# Designing a minibinder against the toxin HigB-1

The starting design is a 91-residue minibinder that lays a strand and a helix against the bacterial toxin HigB-1. Every structure and every effect on binding described here comes from computation, and none from a laboratory test.

Target sequence: MRFVIVSKKSLALYTELKGAERYPPGIVDAFFDAIAMIDAIQDDKELLAFRGYHFEKLKGKLKAFHSLRLNKQYRLLVKLLEDGEGKYFEIADIDDYH

Starting design: QLQLIAIPIVERDADGRLVIKAIFQRREYDREELRAALQKLIDLIDEMKREGQPGADDLREFAEYLLRFRLKLATDPEDRARIEAALAELQ

This is the structural model for those sequences.
């Protein structure tokens, strides 16, 4: 599916690996793996088959977001949006949710 | 051949401020289309700087990341030189 990067931090990480040192080993790889999965799927419901991501809509202050779990401490915040060409993901940030 | 292409889109947020989004999608690589879109972005940033509009530095940083992403994909020396010139213009 199409995806949009809106955070300068996430764009710098995705395009230049800038800021990778702030995360524990494996989190940046999981971030790239999650985005590669979003790129490869045809519909958001396909993420539900990959139970390790725990793809879910959030509640409360973050109810506009969905999350993909990167590990037991970090998640990738995204929005599922739609325009005239169909659904797409808006990639927000890696979030520390412990 | 479809490639993952980064396309800049300029929008206004709820406060009326200009923001750039980096759209990533699988498309045929058309270097002239991408060059033209990027030149429009550079021209907008320059206009914002001349008018003293807030947020020009944020847009410039976004444009630099998109240019560097394209530079990693570019193999034609003339494309690479044009991208490097655009990076210098953003300074």
């Amino acid at each position: 599916m199409r995806f949009v990067i809106v955070s300068k931090k996430s764009l710098a990480l995705y395009t230049e690996l800038k800021g990778a040192e702030r995360y524990p080993p494996g989190i940046v790889d999981a971030f790239f793996d999650a985005i590669a999965m979003i790129d490869a799927i045809q519909d958001d419901k396909e993420l539900l088959a990959f139970r390790g991501y725990h793809f879910e809509k959030l509640k409360g202050k973050l109810k506009a977001f969905h999350s993909l779990r990167l590990n037991k401490q970090y998640r990738l915040l995204v929005k599922l949006l739609e325009d005239g060409e169909g659904k797409y993901f808006e990639i927000a940030d890696i979030d520390d949710y412990h | 051949q479809l490639q993952l292409i980064a396309i800049p889109i300029v929008e206004r947020d709820a406060d009326g401020r200009l923001v750039i989004k980096a759209i990533f999608q699988r498309r045929e690589y058309d270097r002239e289309e991408l060059r033209a879109a990027l030149q429009k972005l550079i021209d907008l940033i320059d206009e914002m700087k001349r008018e003293g509009q807030p947020g020009a530095d944020d847009l410039r940083e976004f444009a630099e990341y998109l240019l560097r992403f394209r530079l990693k994909l570019a193999t034609d020396p003339e494309d690479r030189a044009r991208i490097e010139a655009a990076l210098a213009e953003l300074q």

The binder's second strand pairs with a strand of the target, making backbone hydrogen bonds from binder A22 to target I5 and from binder F24 to target F3. The F24 ring lies against target F3, I5, L11 and Y14. Nearby, binder L4 touches target F3, binder K21 and I23 rest on target V4, and binder R26 forms a salt bridge with target D39.

The binder's second helix covers a target helix, with binder F62, Y65 and L66 gathered around target L11 and binder F69 on target T15. At one end, binder D58 and E61 pair with target K8. At the other, binder R68 and K72 meet target E16.

Each design is made from the best so far, the incumbent, and compared with it. All replacements are in the binder.

## R26P/E61R/Y65H

Variant R26P/E61R/Y65H behaves in the prediction as a severely compromised binder. No reliable pose emerges, so only the old contacts can guide us. Proline cannot keep the salt bridge to target D39 and suits a strand poorly. Arginine at 61 puts a positive charge beside target K8, while histidine shortens the ring that reached target K18. Their separate effects are unknown.

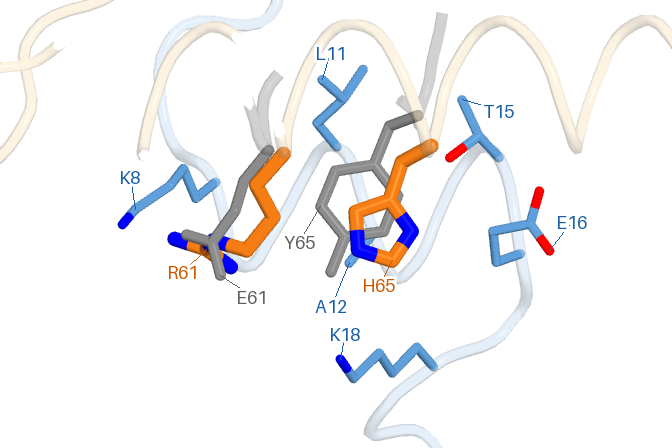
Y65H and E61R laid onto the earlier pose near target K8, L11, E16 and K18, with old side chains gray, new ones orange and target residues blue. Throughout, dashed lines are the polar contacts of just the one model drawn; the description keeps to bonds found in a majority of the models.

## I23L/Q25E/E61D/F62N

Predicted binding strength for I23L/Q25E/E61D/F62N is far lower than for the incumbent, and the complex has no dependable arrangement. In the incumbent, binder I23 and Q25 lie on target V4 and R2, and binder E61 pairs with target K8. Those three replacements are fairly conservative. F62N is the likeliest culprit, since it puts a small polar amide where a ring covered target V6, K8 and L11, but it is not tested alone.

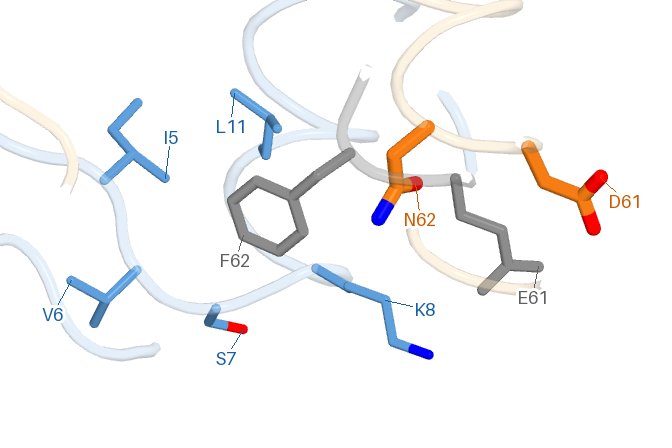
F62N and E61D on the earlier pose, beside target V6, K8 and L11.

## R26E/Y65H/R68M

The R26E/Y65H/R68M variant is predicted to bind less avidly than the incumbent. Glutamate at 26 turns the salt bridge with target D39 into a meeting of like charges, a plausible cause. Binder H65 stays on target L11 and A12, gives up target K18 and hydrogen bonds to target E16. Binder M68 still touches E16, while binder K72 loses its salt bridge to it.

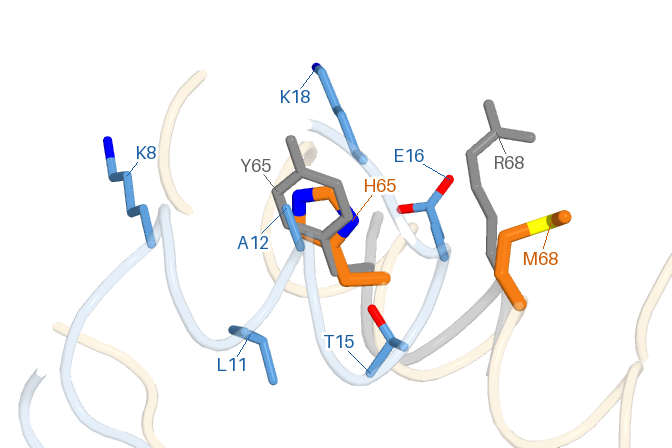
Y65H and R68M near target L11, A12, E16 and K18.

## M48L

If M48L is engineered into this binder, the target is expected to find it a tighter partner. Position 48 lies in the first helix, and neither residue makes steady contact with the target. Leucine is less flexible than methionine and may settle the binder's own fold, though the contacts offer no explanation. M48L is carried forward in the new incumbent.

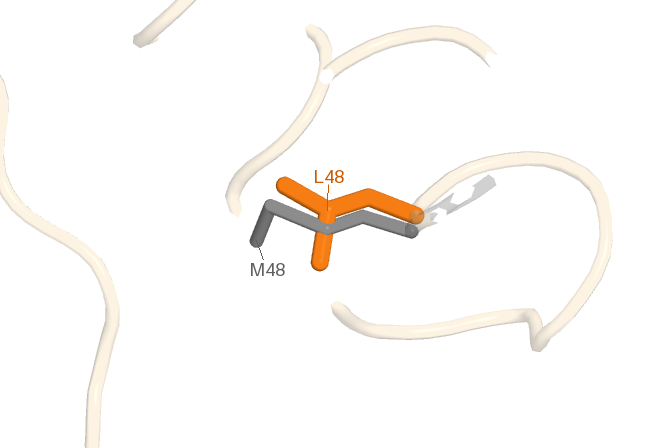
M48L, with no target residue close enough to draw.

## F24S/E61R/Y65N

Variant F24S/E61R/Y65N is modelled as a greatly weakened binder that cannot be placed with confidence. Serine removes the strand's ring from target F3, I5, L11 and Y14, and asparagine removes the helix's ring from target L11 and A12. Arginine again reverses the charge facing target K8. Both halves of the interface are disturbed at once, so blame cannot be divided.

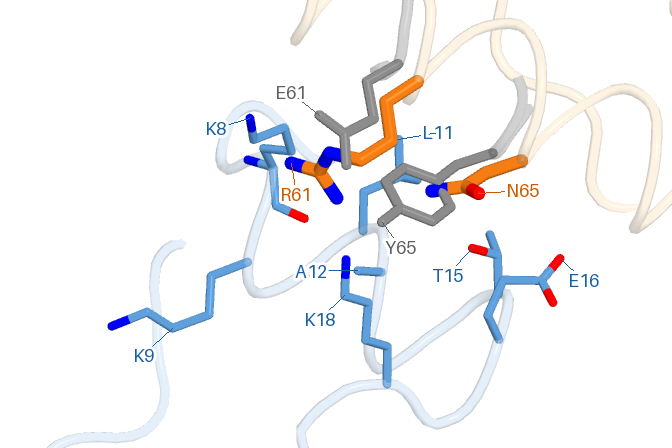
Y65N and E61R superposed on the earlier pose, near target K8, L11, A12 and K18.

## F62D

Computed binding strength for F62D falls far below the incumbent's, with no trustworthy pose. Binder F62, in the second helix, presses on target L11. Aspartate offers little nonpolar surface, and burying its charge against a leucine would be costly. This single replacement strengthens the suspicion about F62N: the position appears to need a hydrophobic side chain.

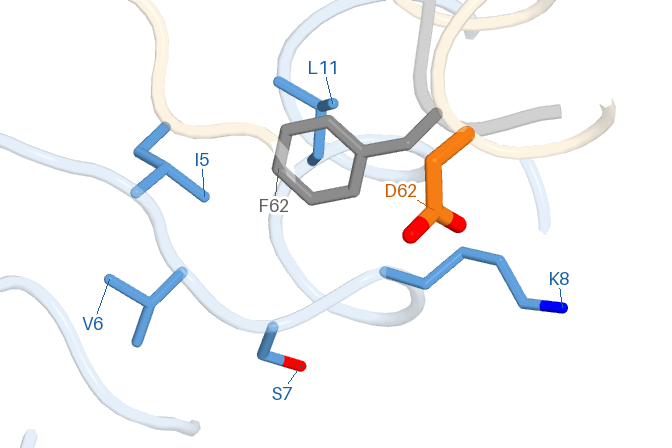
F62D on the earlier pose, beside target V6, K8 and L11.

## F24V

The F24V variant is expected to bind much less avidly than the incumbent, and its position on the target is unresolved. Valine is hydrophobic, favors strands and could in principle keep the backbone bond to target F3. It is probably too short, however, to span target F3, I5, L11 and Y14 as phenylalanine does. Size seems to matter here as well as hydrophobicity.

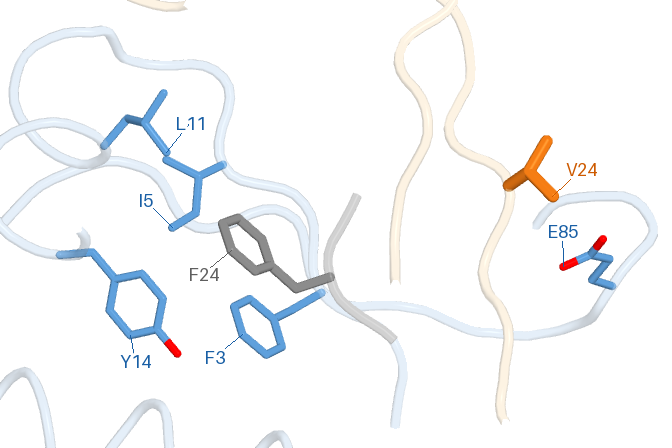
F24V laid onto the earlier pose among target F3, I5, L11 and Y14.

## R68E

With R68E in the binder, the target is predicted to find it a far looser partner. No convincing complex forms. Binder R68 rests against target E16 at the edge of the helical interface, so glutamate would set one acid beside another. Repulsion is a reasonable inference, especially as neutral methionine kept this contact in an earlier design.

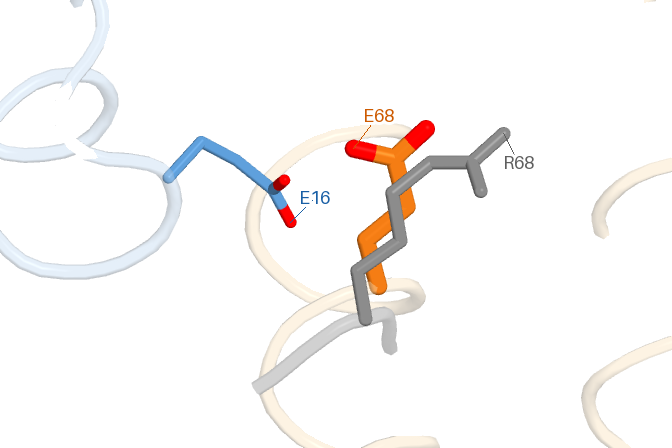
R68E on the earlier pose, next to target E16.

## L4Y/A22Q/E61D

Variant L4Y/A22Q/E61D comes out of the prediction as a badly compromised binder without a settled pose. Binder L4 sits on target F3, and binder A22 only grazes target F3, V4 and I5 in this incumbent. Larger residues at both sites may crowd the paired strands. Aspartate at 61 keeps the charge but has less reach toward target K8. Any of these could contribute.

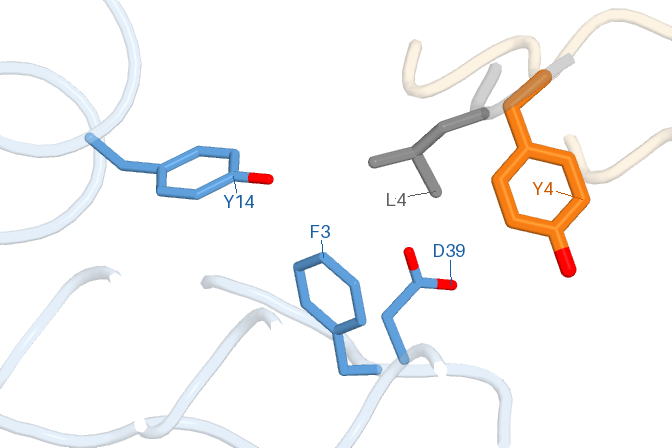
L4Y placed on the earlier pose near target F3, Y14 and D39.

## A22L/R26A/L66F

Modelled binding strength for A22L/R26A/L66F is much lower than for the incumbent, and the pose is uncertain. Alanine at 26 forfeits the salt bridge to target D39. The other replacements add bulk, at 22 beside target I5 and at 66 against target L11. Extra hydrophobic surface helps only where there is room, and these sites may have little.

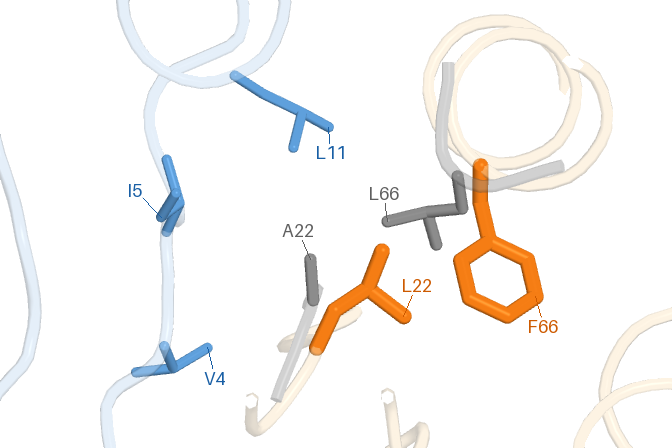
A22L and L66F beside target V4, I5 and L11.

## F69L

The F69L variant is likely, by prediction, to bind far less avidly than the incumbent. Binder F69 covers target T15 from the second helix, and with leucine there no reliable pose is found. Leucine is nonpolar and suits a helix, so the loss probably reflects the ring's broad, flat shape, which may support the binder's own packing too.

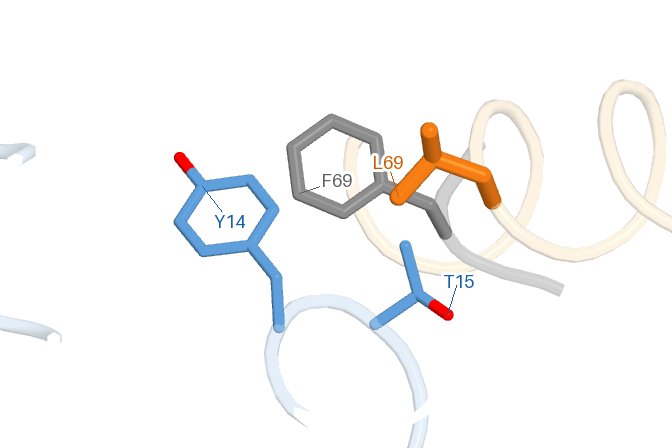
F69L near target Y14 and T15.

## I7R/I23V/L38V/Y65H

If I7R/I23V/L38V/Y65H is built into the binder, the target is expected to find it a much tighter partner. Binder R7, on the first strand, now brushes target E85, a suitable neighbor for a positive charge. Binder V23 keeps the contact with target V4, and position 38 in the first helix remains clear of the target.

Binder H65 trades tyrosine's hydrogen bond to target K18 for one to target E16, while still lying on target L11 and A12. Elsewhere, binder D58 gains packing against target K8, and binder F62 against target S7. No single replacement can take the credit, but the earlier losses containing Y65H evidently do not rule out histidine. All four pass into the new incumbent.

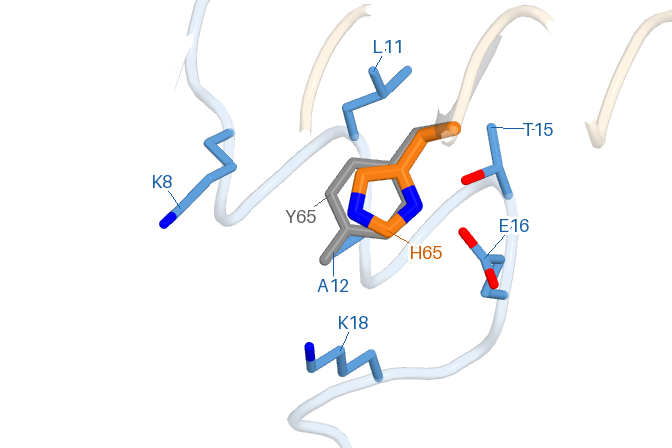
Y65H among target L11, A12, E16 and K18.

## A81R/L87I/L90A

Variant A81R/L87I/L90A behaves in the prediction as an improved binder. All three positions are in the third helix and have no steady contact with the target before or after. The gain may come through the binder's fold, but the interface does not account for it. The three replacements are kept, and this design becomes the incumbent.

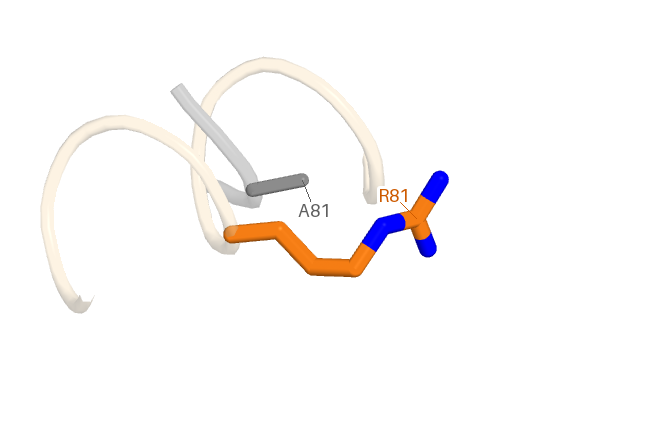
A81R, with no target residue within drawing range.

## R26G/E61R/H65Y/F69R

Predicted binding strength for R26G/E61R/H65Y/F69R is far below the incumbent's, and no credible pose remains. Glycine drops the salt bridge to target D39. Binder E61 now pairs with both target K8 and K18, so arginine there would face positive charges. Arginine at 69 removes the ring from target T15. The return to tyrosine, which served at 65 in the starting design, cannot be judged in this company.

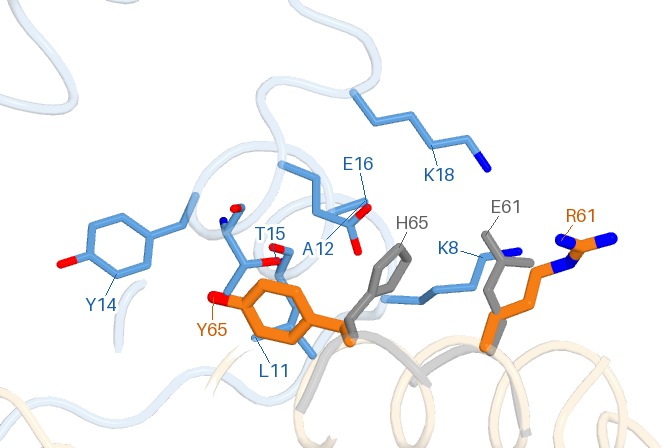
H65Y and E61R on the earlier pose, near target K8, L11, E16 and K18.

## K72R

The K72R variant is expected to bind about as well as the incumbent. At this position in the second helix, lysine and arginine both donate a hydrogen bond to the backbone of target T15. Either long, positive side chain seems able to do the job, and the incumbent keeps its lysine.

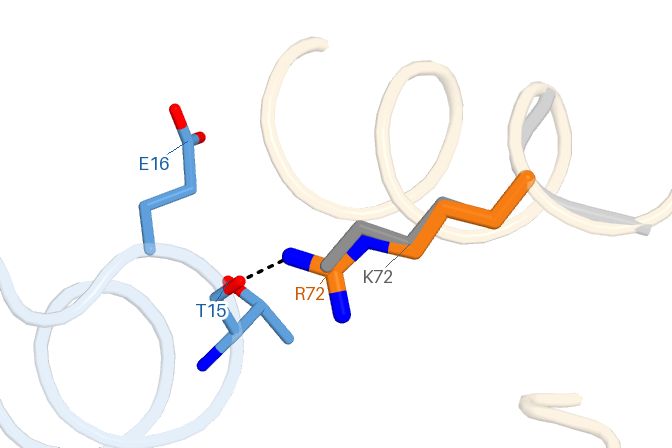
K72R beside target T15 and E16.

## R17F/L59A/L73I

Given R17F/L59A/L73I, the target is predicted to find the binder a looser partner. Position 17 is in the second strand and the others are in the second helix, none in steady contact with the target in either form. The contacts therefore leave the loss unexplained. Shrinking or reshaping the leucines might unsettle the helix that carries much of the interface.

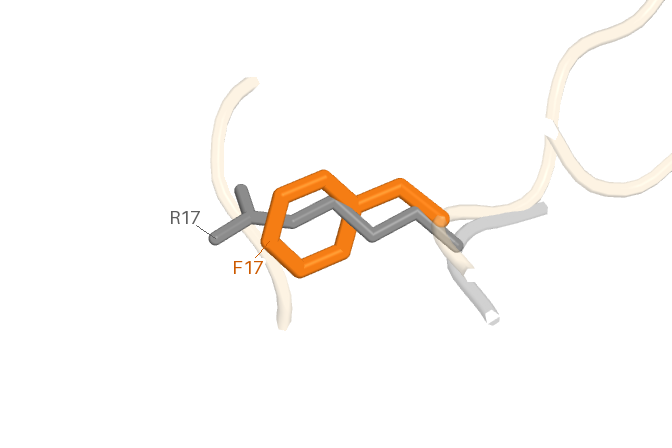
R17F, with no target residue near enough to show.

## P8A

Variant P8A is computed to be a seriously compromised binder. Neither proline nor alanine at this first-strand position holds a contact with the target. Binder R68 even gains packing and a salt bridge with target E16, so the contacts do not explain the decline. Proline restricts the backbone and may maintain a shape the binder needs.

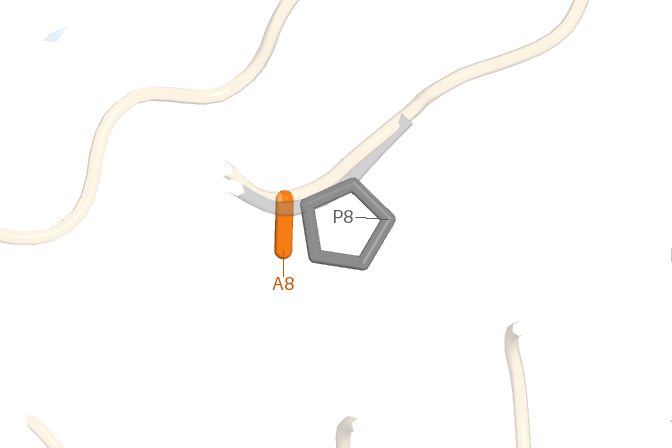
P8A, with no target residue close enough to appear.

## A22P/R26V/R68Y

Binding strength for A22P/R26V/R68Y is predicted to be much lower than for the incumbent, with no well-defined pose. Binder A22 makes a backbone hydrogen bond with target I5, and proline, lacking an amide hydrogen, is likely to disrupt the strand pairing. Valine cannot form the salt bridge to target D39, and tyrosine replaces an arginine that only skims target E16. The effects cannot be separated.

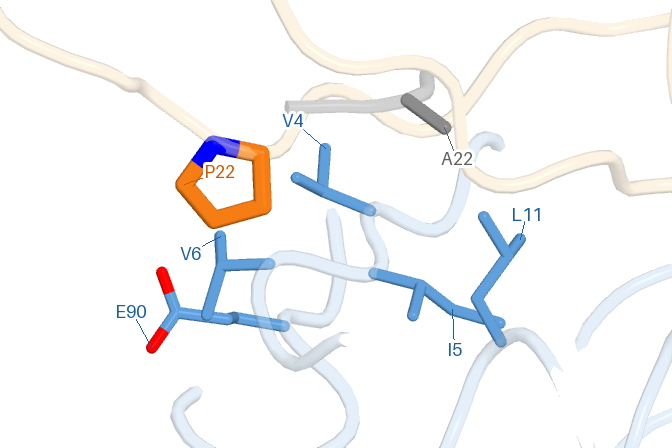
A22P laid onto the earlier pose beside target V4, I5 and V6.

## The overall best design

The best design carries M48L, I7R/I23V/L38V/Y65H and A81R/L87I/L90A. Its predicted binding is far better than the start's, and its modelled interface is confident.

Final sequence: QLQLIARPIVERDADGRLVIKAVFQRREYDREELRAAVQKLIDLIDELKREGQPGADDLREFAEHLLRFRLKLATDPEDRRRIEAAIAEAQ

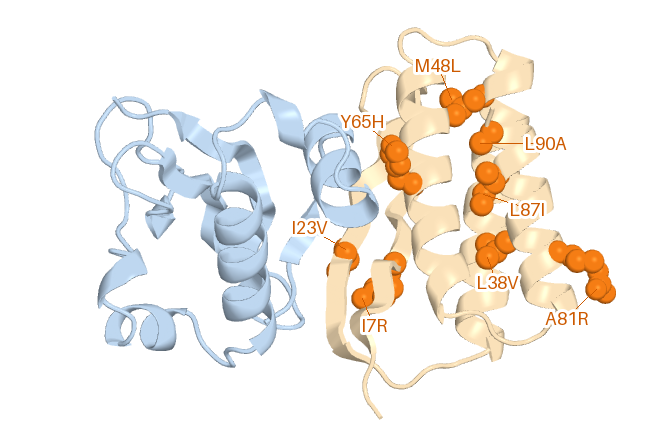
The whole final complex, with the target pale blue, the binder pale orange and side chains that differ from the start as orange spheres.

## What HigB-1 wants from a binder

The predictions favor a strand paired with target F3 and I5, alongside a helix covering target L11 through T15. Phenylalanines at binder 24, 62 and 69 have the strongest support, since a single replacement at each causes a large predicted loss. Around them, the best design keeps alanine at 22, leucines at 4 and 66, valine at 23, and histidine at 65 bonded to target E16.

The favored charges complement the target: acids at binder 58 and 61 by target K8, arginine at 26 by target D39, and lysine or arginine at 72 by the backbone of target T15. The evidence for 26 and 61 comes only from combined replacements, and 58 is never varied.

The predictions argue against shrinking the three phenylalanines, placing an acid at binder 62 or 68, or removing binder P8. More tentatively, they disfavor bulk or proline at 22 and reversed charges at 26 and 61. Positions away from the target can shift predicted binding in either direction, so the supporting fold deserves attention too.